# Shaping a minibinder against a TIGR04255 family protein

The target is a bacterial protein of the TIGR04255 family, or possibly one domain of it. Its site comprises an exposed strand edge, the loop that follows, and a neighbouring sheet face.

Target sequence: MKEYLVPVLKNAPITEALIDIRVKLPATTDVKSIDLLFEKIKNQYPTRQELRVSEVSFVLKPDEDPVKASKLRVNGYRYISADQKQIVQARLDGFTMSRLHPYTEWKDLRDEAKELWRFYKDITNPEAITRVALRYINNLNIPLPINDFADYLAAPPIVPDGLPQDVSSFLTRVIVPEPQLGANAIITQAFEPVAPEIKITRLPIILDIDVFKYDSQGMDEKEAWDSIEFLRHFKNKIFDKSITDRLKETYK

Starting binder, 67 residues: MPSELKEYEYETSGDISRLRVRLSDPDREIVVLVPADEAYTVTIIIEPDEYGSASKVSVRVERRRLR

The predicted pose of the binder on its target:
């Protein structure tokens, strides 16, 4: 049986790609122990930052001044590569590996993420993996002039007949369930106005593809990485179906 | 890098109470409107996003029993 295969684009417009794994850790986990990861990776990831969570609450009652309480906690650590193009987040709630521009290829991201995940897992001993995700942000970078967004986007913005048809900005977001995979996709297309004094020859249209699988019962590691591979195929299909053949030709 | 609470104001006008909260880095403003005759807990959580430098802000509003 032949599967649908999305062609590999040599000059894909990816500006950021990440693998995200959410976990449930033992309740006694000391956040400072997560930073043992630094000793394993500091040669490649020399910059280290604390990831802080601030919680501020207000109790509001009739005819009384608010009662404010705040707390700050360290939720994990961020490690940044020497060239600043790769970012690792190791947290009490999970692990994220990010690749900024330029993107290379899936194997590079996946293999690096698996190696770094192994260190995180060995340190934190997760009780369960509860969510896996891939998120790819593309700047489609479409050459001007654009006579019709439909020349480039499979689902362009629609302005009702009888209104002016020039579009200076748009934001669309859809959530698409994929029940056969137990997955969801959040697909965002966005175009923001550019300041009038800035001359551009290409329009930055964002295509943000966030695919994820949540399992409150938990996944084991094999199921999680198998699911990540399925999410990659789903993400590739979404990218392929979101843009026209005309636009794809510009990325080959 | 981490967003922080900069200031807040709470005022009542008629039947509505307004909580305004300003955050820094980046500058953001959160406005919560609640009925003036009931009690509420407003929780603002500022945390790192999955993206490298980004922050995520969540707001939860819960009505409280006055007894």
């Amino acid at each position: 049986m032949k599967e649908y295969l999305v062609p590999v684009l040599k000059n894909a417009p990816i500006t950021e790609a990440l693998i995200d794994i959410r976990v449930k850790l033992p309740a006694t986990t000391d956040v400072k122990s997560i930073d043992l990861l630094f000793e394993k990776i500091k040669n490649q990831y020399p910059t280290r930052q604390e990831l802080r969570v601030s919680e501020v609450s207000f109790v509001l009652k009739p005819d009384e001044d608010p009662v404010k309480a705040s707390k700050l906690r360290v939720n994990g650590y961020r490690y940044i590569s020497a060239d600043q193009k790769q970012i690792v987040q190791a947290r009490l709630d999970g692990f994220t590996m990010s690749r900024l521009h330029p993107y290379t290829e899936w194997k590079d991201l996946r293999d690096e993420a698996k190696e770094l995940w192994r260190f995180y897992k060995d340190i934190t001993n997760p009780e369960a993996i509860t969510r896996v995700a891939l998120r790819y942000i593309n700047n489609l970078n479409i050459p001007l002039p654009i006579n019709d967004f439909a020349d480039y986007l499979a689902a362009p913005p629609i302005v009702p007949d009888g209104l002016p048809q020039d579009v200076s900005s748009f934001l669309t977001r859809v959530i698409v369930p994929e029940p056969q995979l137990g997955a969801n996709a959040i697909i965002t297309q966005a175009f923001e106005p550019v300041a009038p004094e800035i001359k551009i020859t290409r329009l930055p249209i964002i295509l943000d593809i966030d695919v994820f699988k949540y399992d409150s019962q938990g996944m084991d590691e094999k199921e999680a990485w198998d699911s990540i591979e399925f999410l990659r195929h789903f993400k590739n299909k979404i990218f392929d179906k979101s843009i026209t053949d005309r636009l794809k030709e510009t990325y080959k | 890098m981490p967003s922080e609470l900069k200031e807040y104001e709470y005022e009542t006008s008629g039947d509505i109470s307004r909580l305004r909260v300003r955050l820094s880095d980046p500058d953001r403003e959160i406005v919560v409107l609640v009925p003036a005759d009931e009690a509420y807990t407003v929780t603002i959580i500022i945390e790192p996003d999955e993206y490298g430098s980004a922050s995520k802000v969540s707001v939860r509003v819960e009505r409280r029993r006055l007894r």

All structures and binding effects here are computed, and none is measured.

The binder's fourth strand pairs with the target backbone from S54 to L60. Binder side chains cover target F58, L60 and P66, while a binder loop reaches the sheet around target L18. Each candidate makes substitutions in the best binder so far, called the reference.

## Around the paired strand

Binder loop residue E38 only grazes target L60 and P62. Is E to H at position 38 likely to strengthen binding? No, it is predicted to be neutral. Histidine stays just as peripheral, which probably explains the indifference.

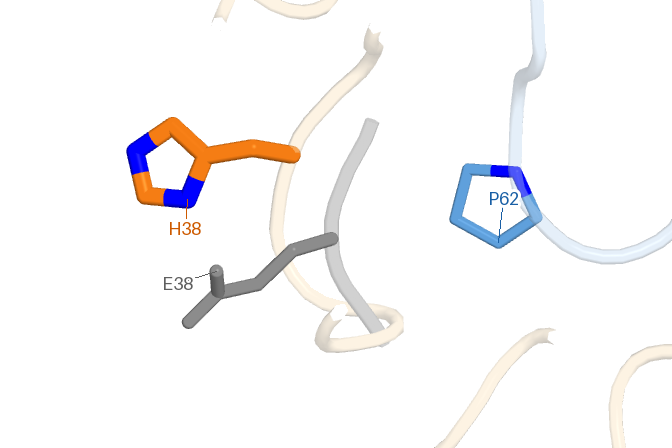
E to H at position 38 near target P62, with the old side chain gray, the new one orange and target residues blue. Here and below, any dashes link polar atoms that lie close in one sampled model; a bond that most other predictions lack is treated as absent in the text.

Binder A39 rests against target K61, and the backbone of binder D49 hydrogen-bonds to target Q89. Do A to S at position 39 and D to G at position 49 enhance affinity, reduce it or leave it alone? Predicted affinity holds steady. Serine keeps the K61 contact, while the loop loses its bonds to Q89, which seem dispensable here.

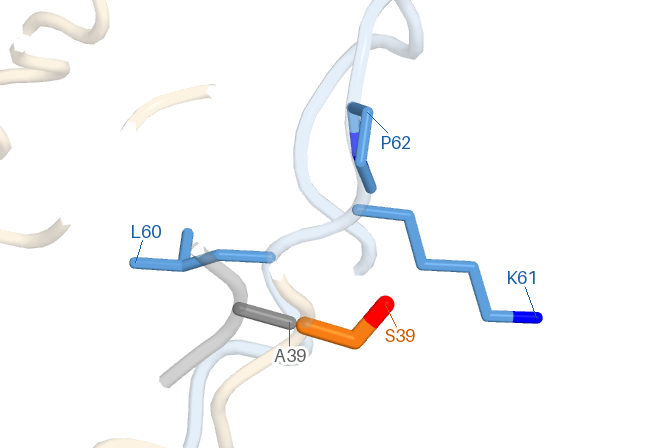
A to S at position 39, with target L60, K61 and P62.

L19, on the binder's second strand, lies against target F58 and L60. Does L to Y at position 19 tighten or loosen the modelled complex? It loosens it. Tyrosine keeps these partners and also reaches target P66, but its bulky, polar-tipped ring may fit this hydrophobic cluster poorly.

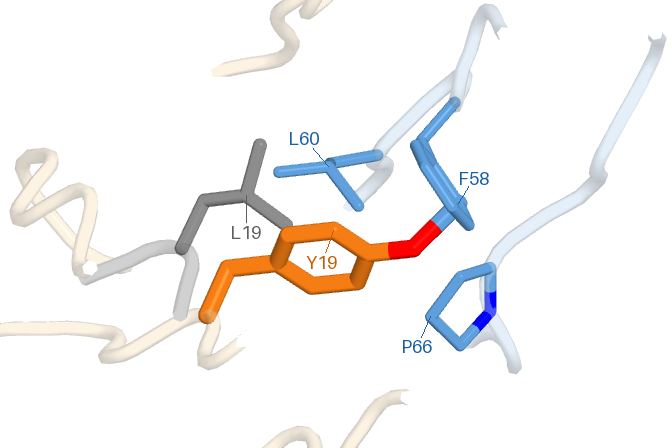
L to Y at position 19, with target F58, L60 and P66.

Binder Y40 pairs with target L60, backbone to backbone. Does Y to H at position 40 make a weaker or stronger partner? Apparently neither, in the model. The hydrogen bond persists, as it needs no side-chain atoms.

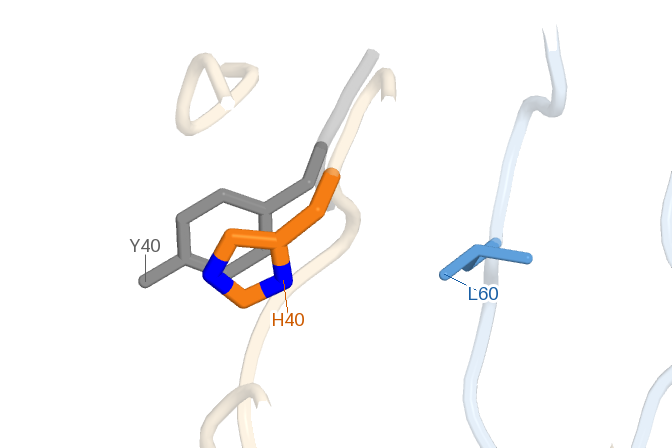
Y to H at position 40, beside target L60.

Back at the leucine touching target F58 and L60, is L to I at position 19 likely to strengthen binding? No, the prediction is neutral. Isoleucine holds the same partners, suggesting that an aliphatic side chain of this size suits the spot.

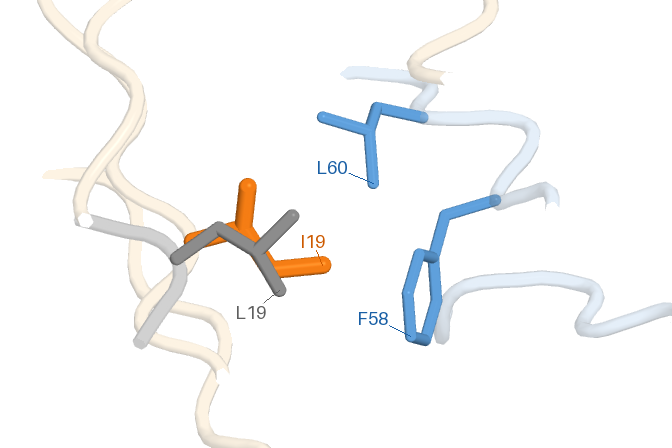
L to I at position 19, with target F58 and L60.

How should E to R at position 38, a charge reversal on the fringe of target L60 and P62, be categorised? It is computed to be affinity-neutral. Arginine also makes little contact, so charge seems unimportant here.

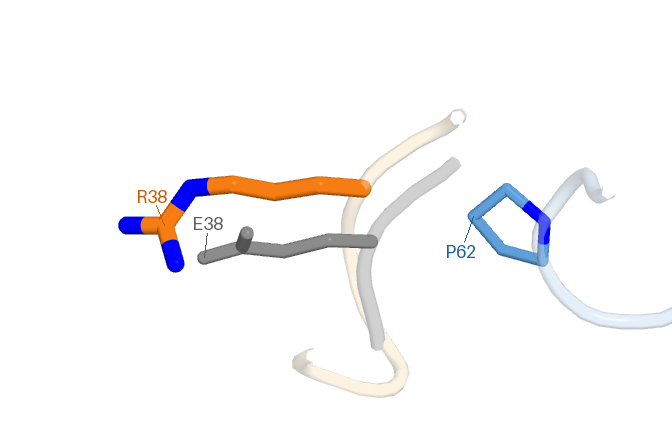
E to R at position 38, near target P62.

Binder Y40 pairs with target L60, and binder loop residue R64 leans on target V59. Do Y to S at position 40 and R to K at position 64 tighten or loosen the complex? Neither, according to the model. Lysine finds no lasting contact, but serine preserves the backbone pairing, apparently without needing a ring.

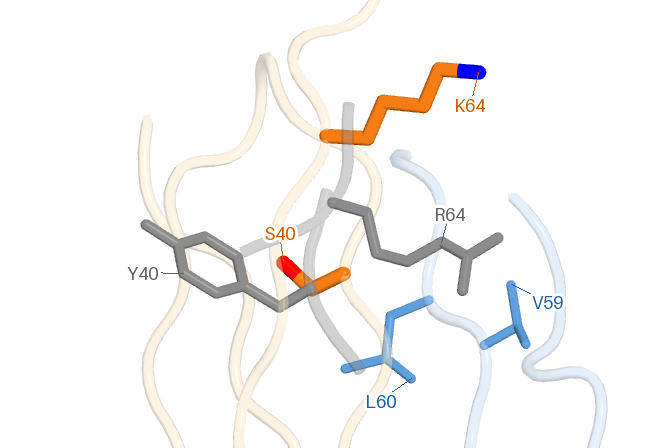
Y to S at position 40 and R to K at position 64, with target V59 and L60.

## The sheet face and its approaches

Binder L19 covers target F58 and L60, while the backbone of binder loop residue E50 bonds to target Q89. Do L to N at position 19 and E to R at position 50 make a weaker or stronger partner? Far weaker, the model predicts. The binder shifts, asparagine loses F58 and scarcely reaches L60, and arginine sits near the like-charged target R22. Lost hydrophobic contact and repulsion are both plausible causes, and this candidate cannot separate them.

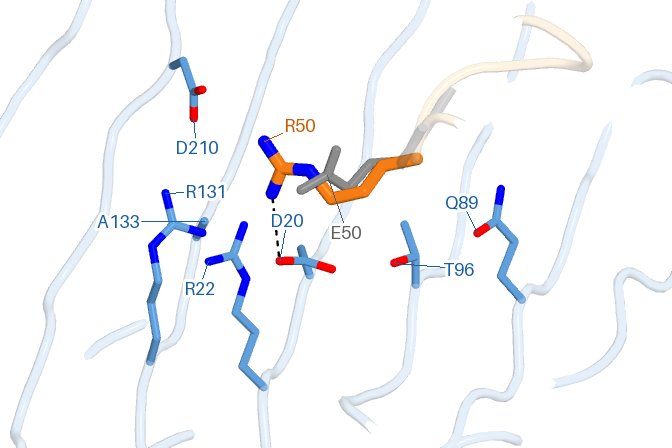
E to R at position 50, with target residues including D20, R22, Q89 and D210.

Binder loop residue Y51 lies across target E16, L18, R135 and I137, hydrogen-bonding to R135. Is Y to F at position 51 likely to strengthen binding? Yes, that is the prediction, and this candidate becomes the reference. Phenylalanine gives up that hydrogen bond but keeps the packing, adds target A17, and bonds through its backbone to target S98. Removing the hydroxyl probably lets the ring and loop settle more comfortably on the sheet.

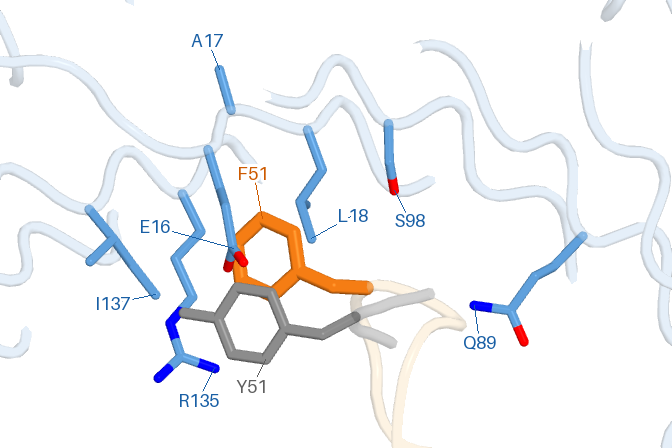
Y to F at position 51, with target residues including A17, L18, S98 and R135.

P48 ends the binder's fourth strand, touching target L51. Is P to M at position 48 affinity-enhancing, reducing or neutral? It sharply reduces predicted affinity. Methionine pairs with the backbone of target R52 and contacts target S54 and L72. However, binder E50 trades its links to target Q89 and R135 for a salt bridge with target R78. Proline's rigidity may be what positions the following loop.

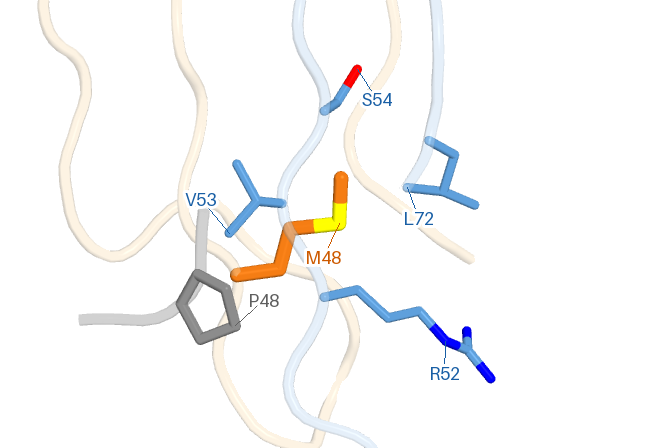
P to M at position 48, with the old binder laid onto the new pose beside target R52, V53, S54 and L72.

In the binder's loops, E4 has no stable partner and S53 just brushes target I87. Do E to N at position 4 and S to R at position 53 tighten or loosen the modelled complex? They tighten it, and both join F51 in the reference. Asparagine hydrogen-bonds to target S54, while arginine forms a salt bridge with target E16 and lies against target L100. Arginine's length and charge seem suited to that mixed acidic and hydrophobic patch, but either substitution could supply the gain.

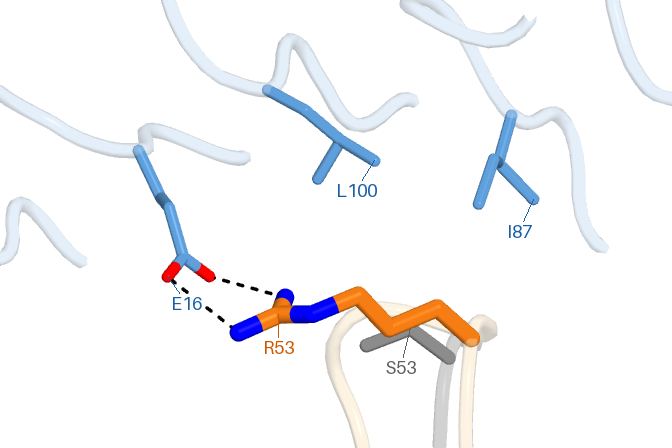
S to R at position 53, with target E16, I87 and L100.

## Both ends of the paired strand

Binder loop residue D37 skims target P62, and binder Y40 pairs with target L60. Do D to S at position 37 and Y to F at position 40 make a weaker or stronger partner? Neither, by prediction. Serine remains marginal and phenylalanine keeps the backbone bond.

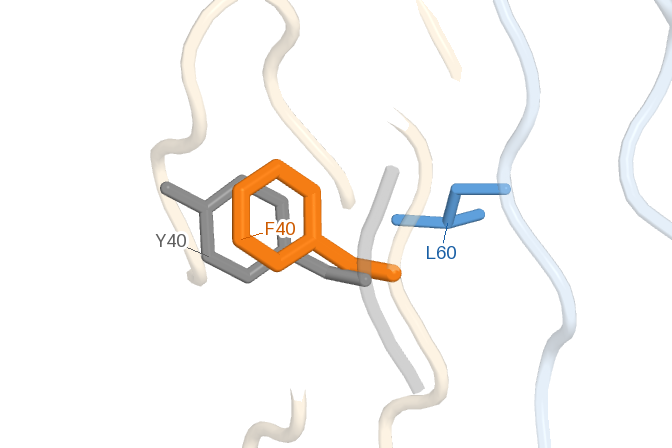
Y to F at position 40, beside target L60.

Binder A36 sits in a loop at the edge of target P62, and binder strand residue E47 touches target V53. Are A to G at position 36 and E to Q at position 47 likely to strengthen binding? No, they are expected to be neutral. The contacts persist, and resting against valine presumably requires no charge.

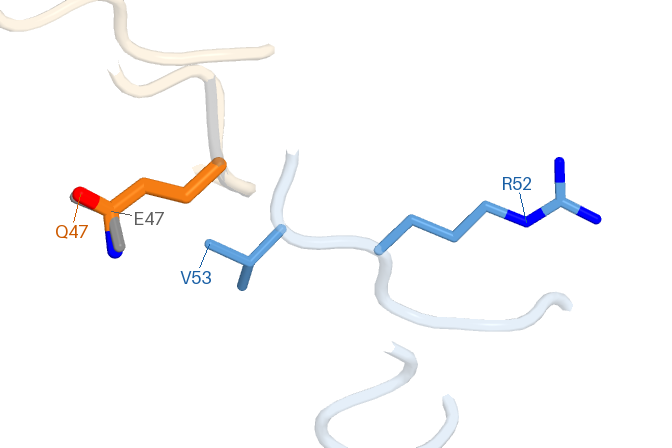
E to Q at position 47, with target R52 and V53.

Binder M1 has no settled contact. Binder E50 touches target L18, bonds to target Q89 and forms a salt bridge with target R135, although the target's acidic D20 and D210 lie close. How should M to E at position 1 with E to P at position 50 be categorised? The pair is predicted to be affinity-reducing. The new glutamate forms a salt bridge with target K68, and proline keeps L18 and bonds through its backbone to target S98. But the R135 bridge disappears, as do the backbone bonds from binder F51 and G52 to target S98 and R78. The disturbed loop is a likely cause, though neither substitution is tested alone.

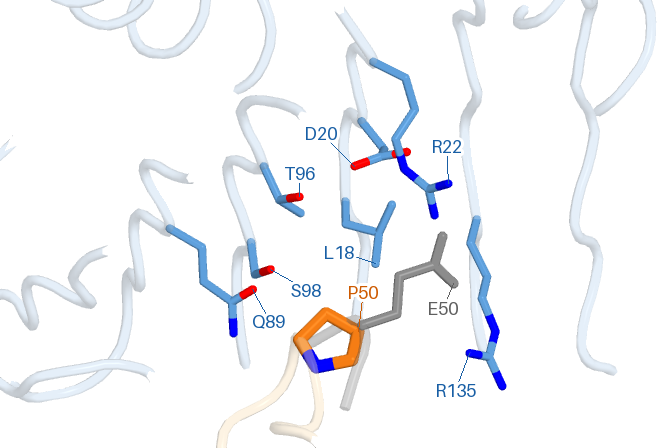
E to P at position 50, with target residues including L18, Q89, S98 and R135.

At the binder proline touching target L51, does P to D at position 48 tighten or loosen the modelled complex? It loosens it. Aspartate keeps L51 and gains a salt bridge with target R78, but binder E50 leaves target L18 and binder F51 loses its bond to target S98. As with methionine, local gains seem to cost the loop its placement.

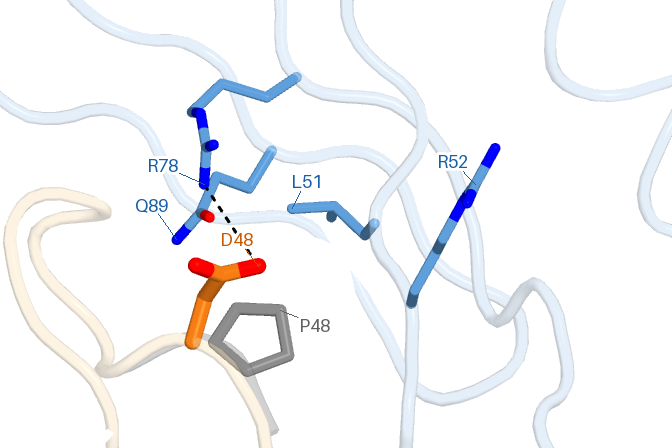
P to D at position 48, with target L51, R52, R78 and Q89.

Does Y to F at position 40 alone, where the binder pairs with target L60, make a weaker or stronger partner? Apparently neither, as computed. The backbone bond survives, as with every residue tried here.

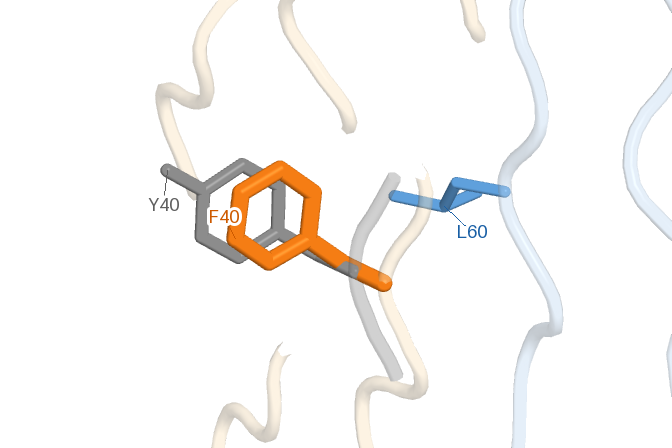
Y to F at position 40, next to target L60.

## The binder strands around target P66 and S54

Y8, on the binder's first strand, contacts target F58, P66 and K68, while binder I46 pairs with and rests against target S54. Are Y to W at position 8 and I to T at position 46 likely to strengthen binding? No, the modelled effect is about neutral. Tryptophan covers the same residues, and threonine keeps the backbone bond while losing the packing, which may matter little.

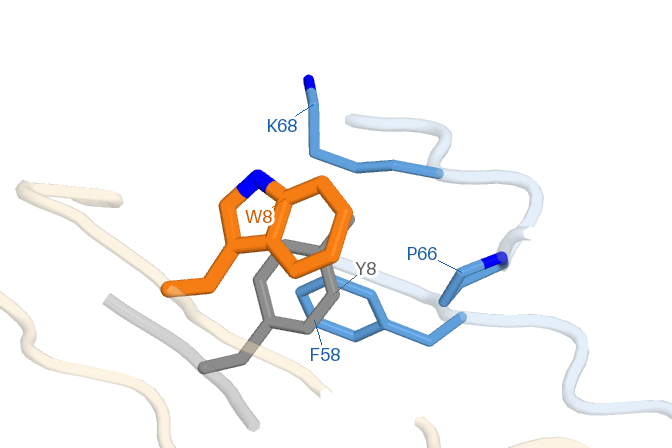
Y to W at position 8, with target F58, P66 and K68.

S17, on the binder's second strand, makes no consistent contact, whereas binder I46 pairs with target S54. How should S to F at position 17 with I to T at position 46 be categorised? They are affinity-neutral in the prediction. Threonine again keeps the pairing. Phenylalanine reaches target L60 and P66, but binder Y8 loses P66 and binder Y10 and L19 lose L60, so the ring may merely displace its neighbours.

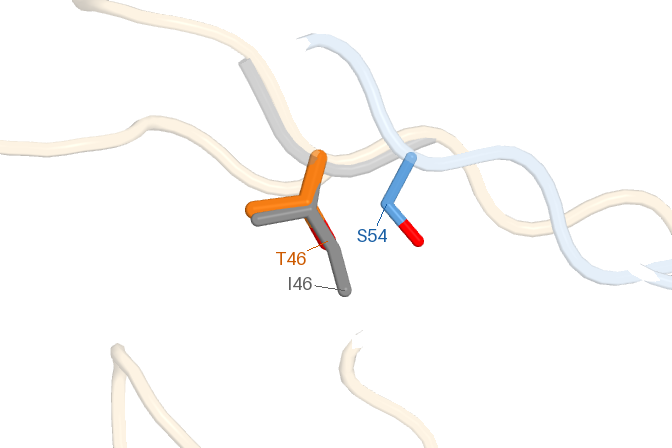
I to T at position 46, beside target S54.

## The whole interface

The best design carries E to N at position 4, Y to F at position 51 and S to R at position 53. It is predicted to bind better than the start, with a confidently modelled interface.

Final sequence: MPSNLKEYEYETSGDISRLRVRLSDPDREIVVLVPADEAYTVTIIIEPDEFGRASKVSVRVERRRLR

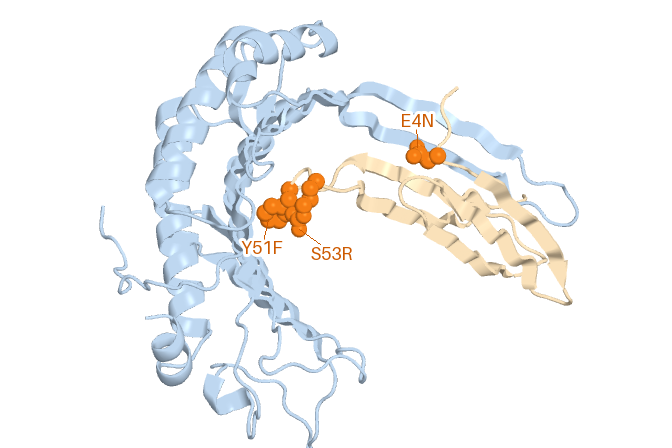
The final complex, with the target pale blue, the binder pale orange and side chains that differ from the start as orange spheres.

The predictions favor a binder that pairs positions 40, 42, 44 and 46 with the target strand and covers target F58, L60 and P66 with hydrophobic side chains. Tyrosine or tryptophan serves at binder position 8, and leucine or isoleucine at 19. Binder positions 36 to 40 tolerate every substitution tried.

At the sheet face, they favor proline at binder position 48 and phenylalanine at 51, with glutamate retained at 50. Arginine at 53, facing target E16, and asparagine at 4, facing target S54, are supported as a pair.

They argue against tyrosine at binder position 19 and against methionine or aspartate at 48, even though each adds contacts. Asparagine at 19 and arginine or proline at 50 are also suspect, though seen only alongside other substitutions.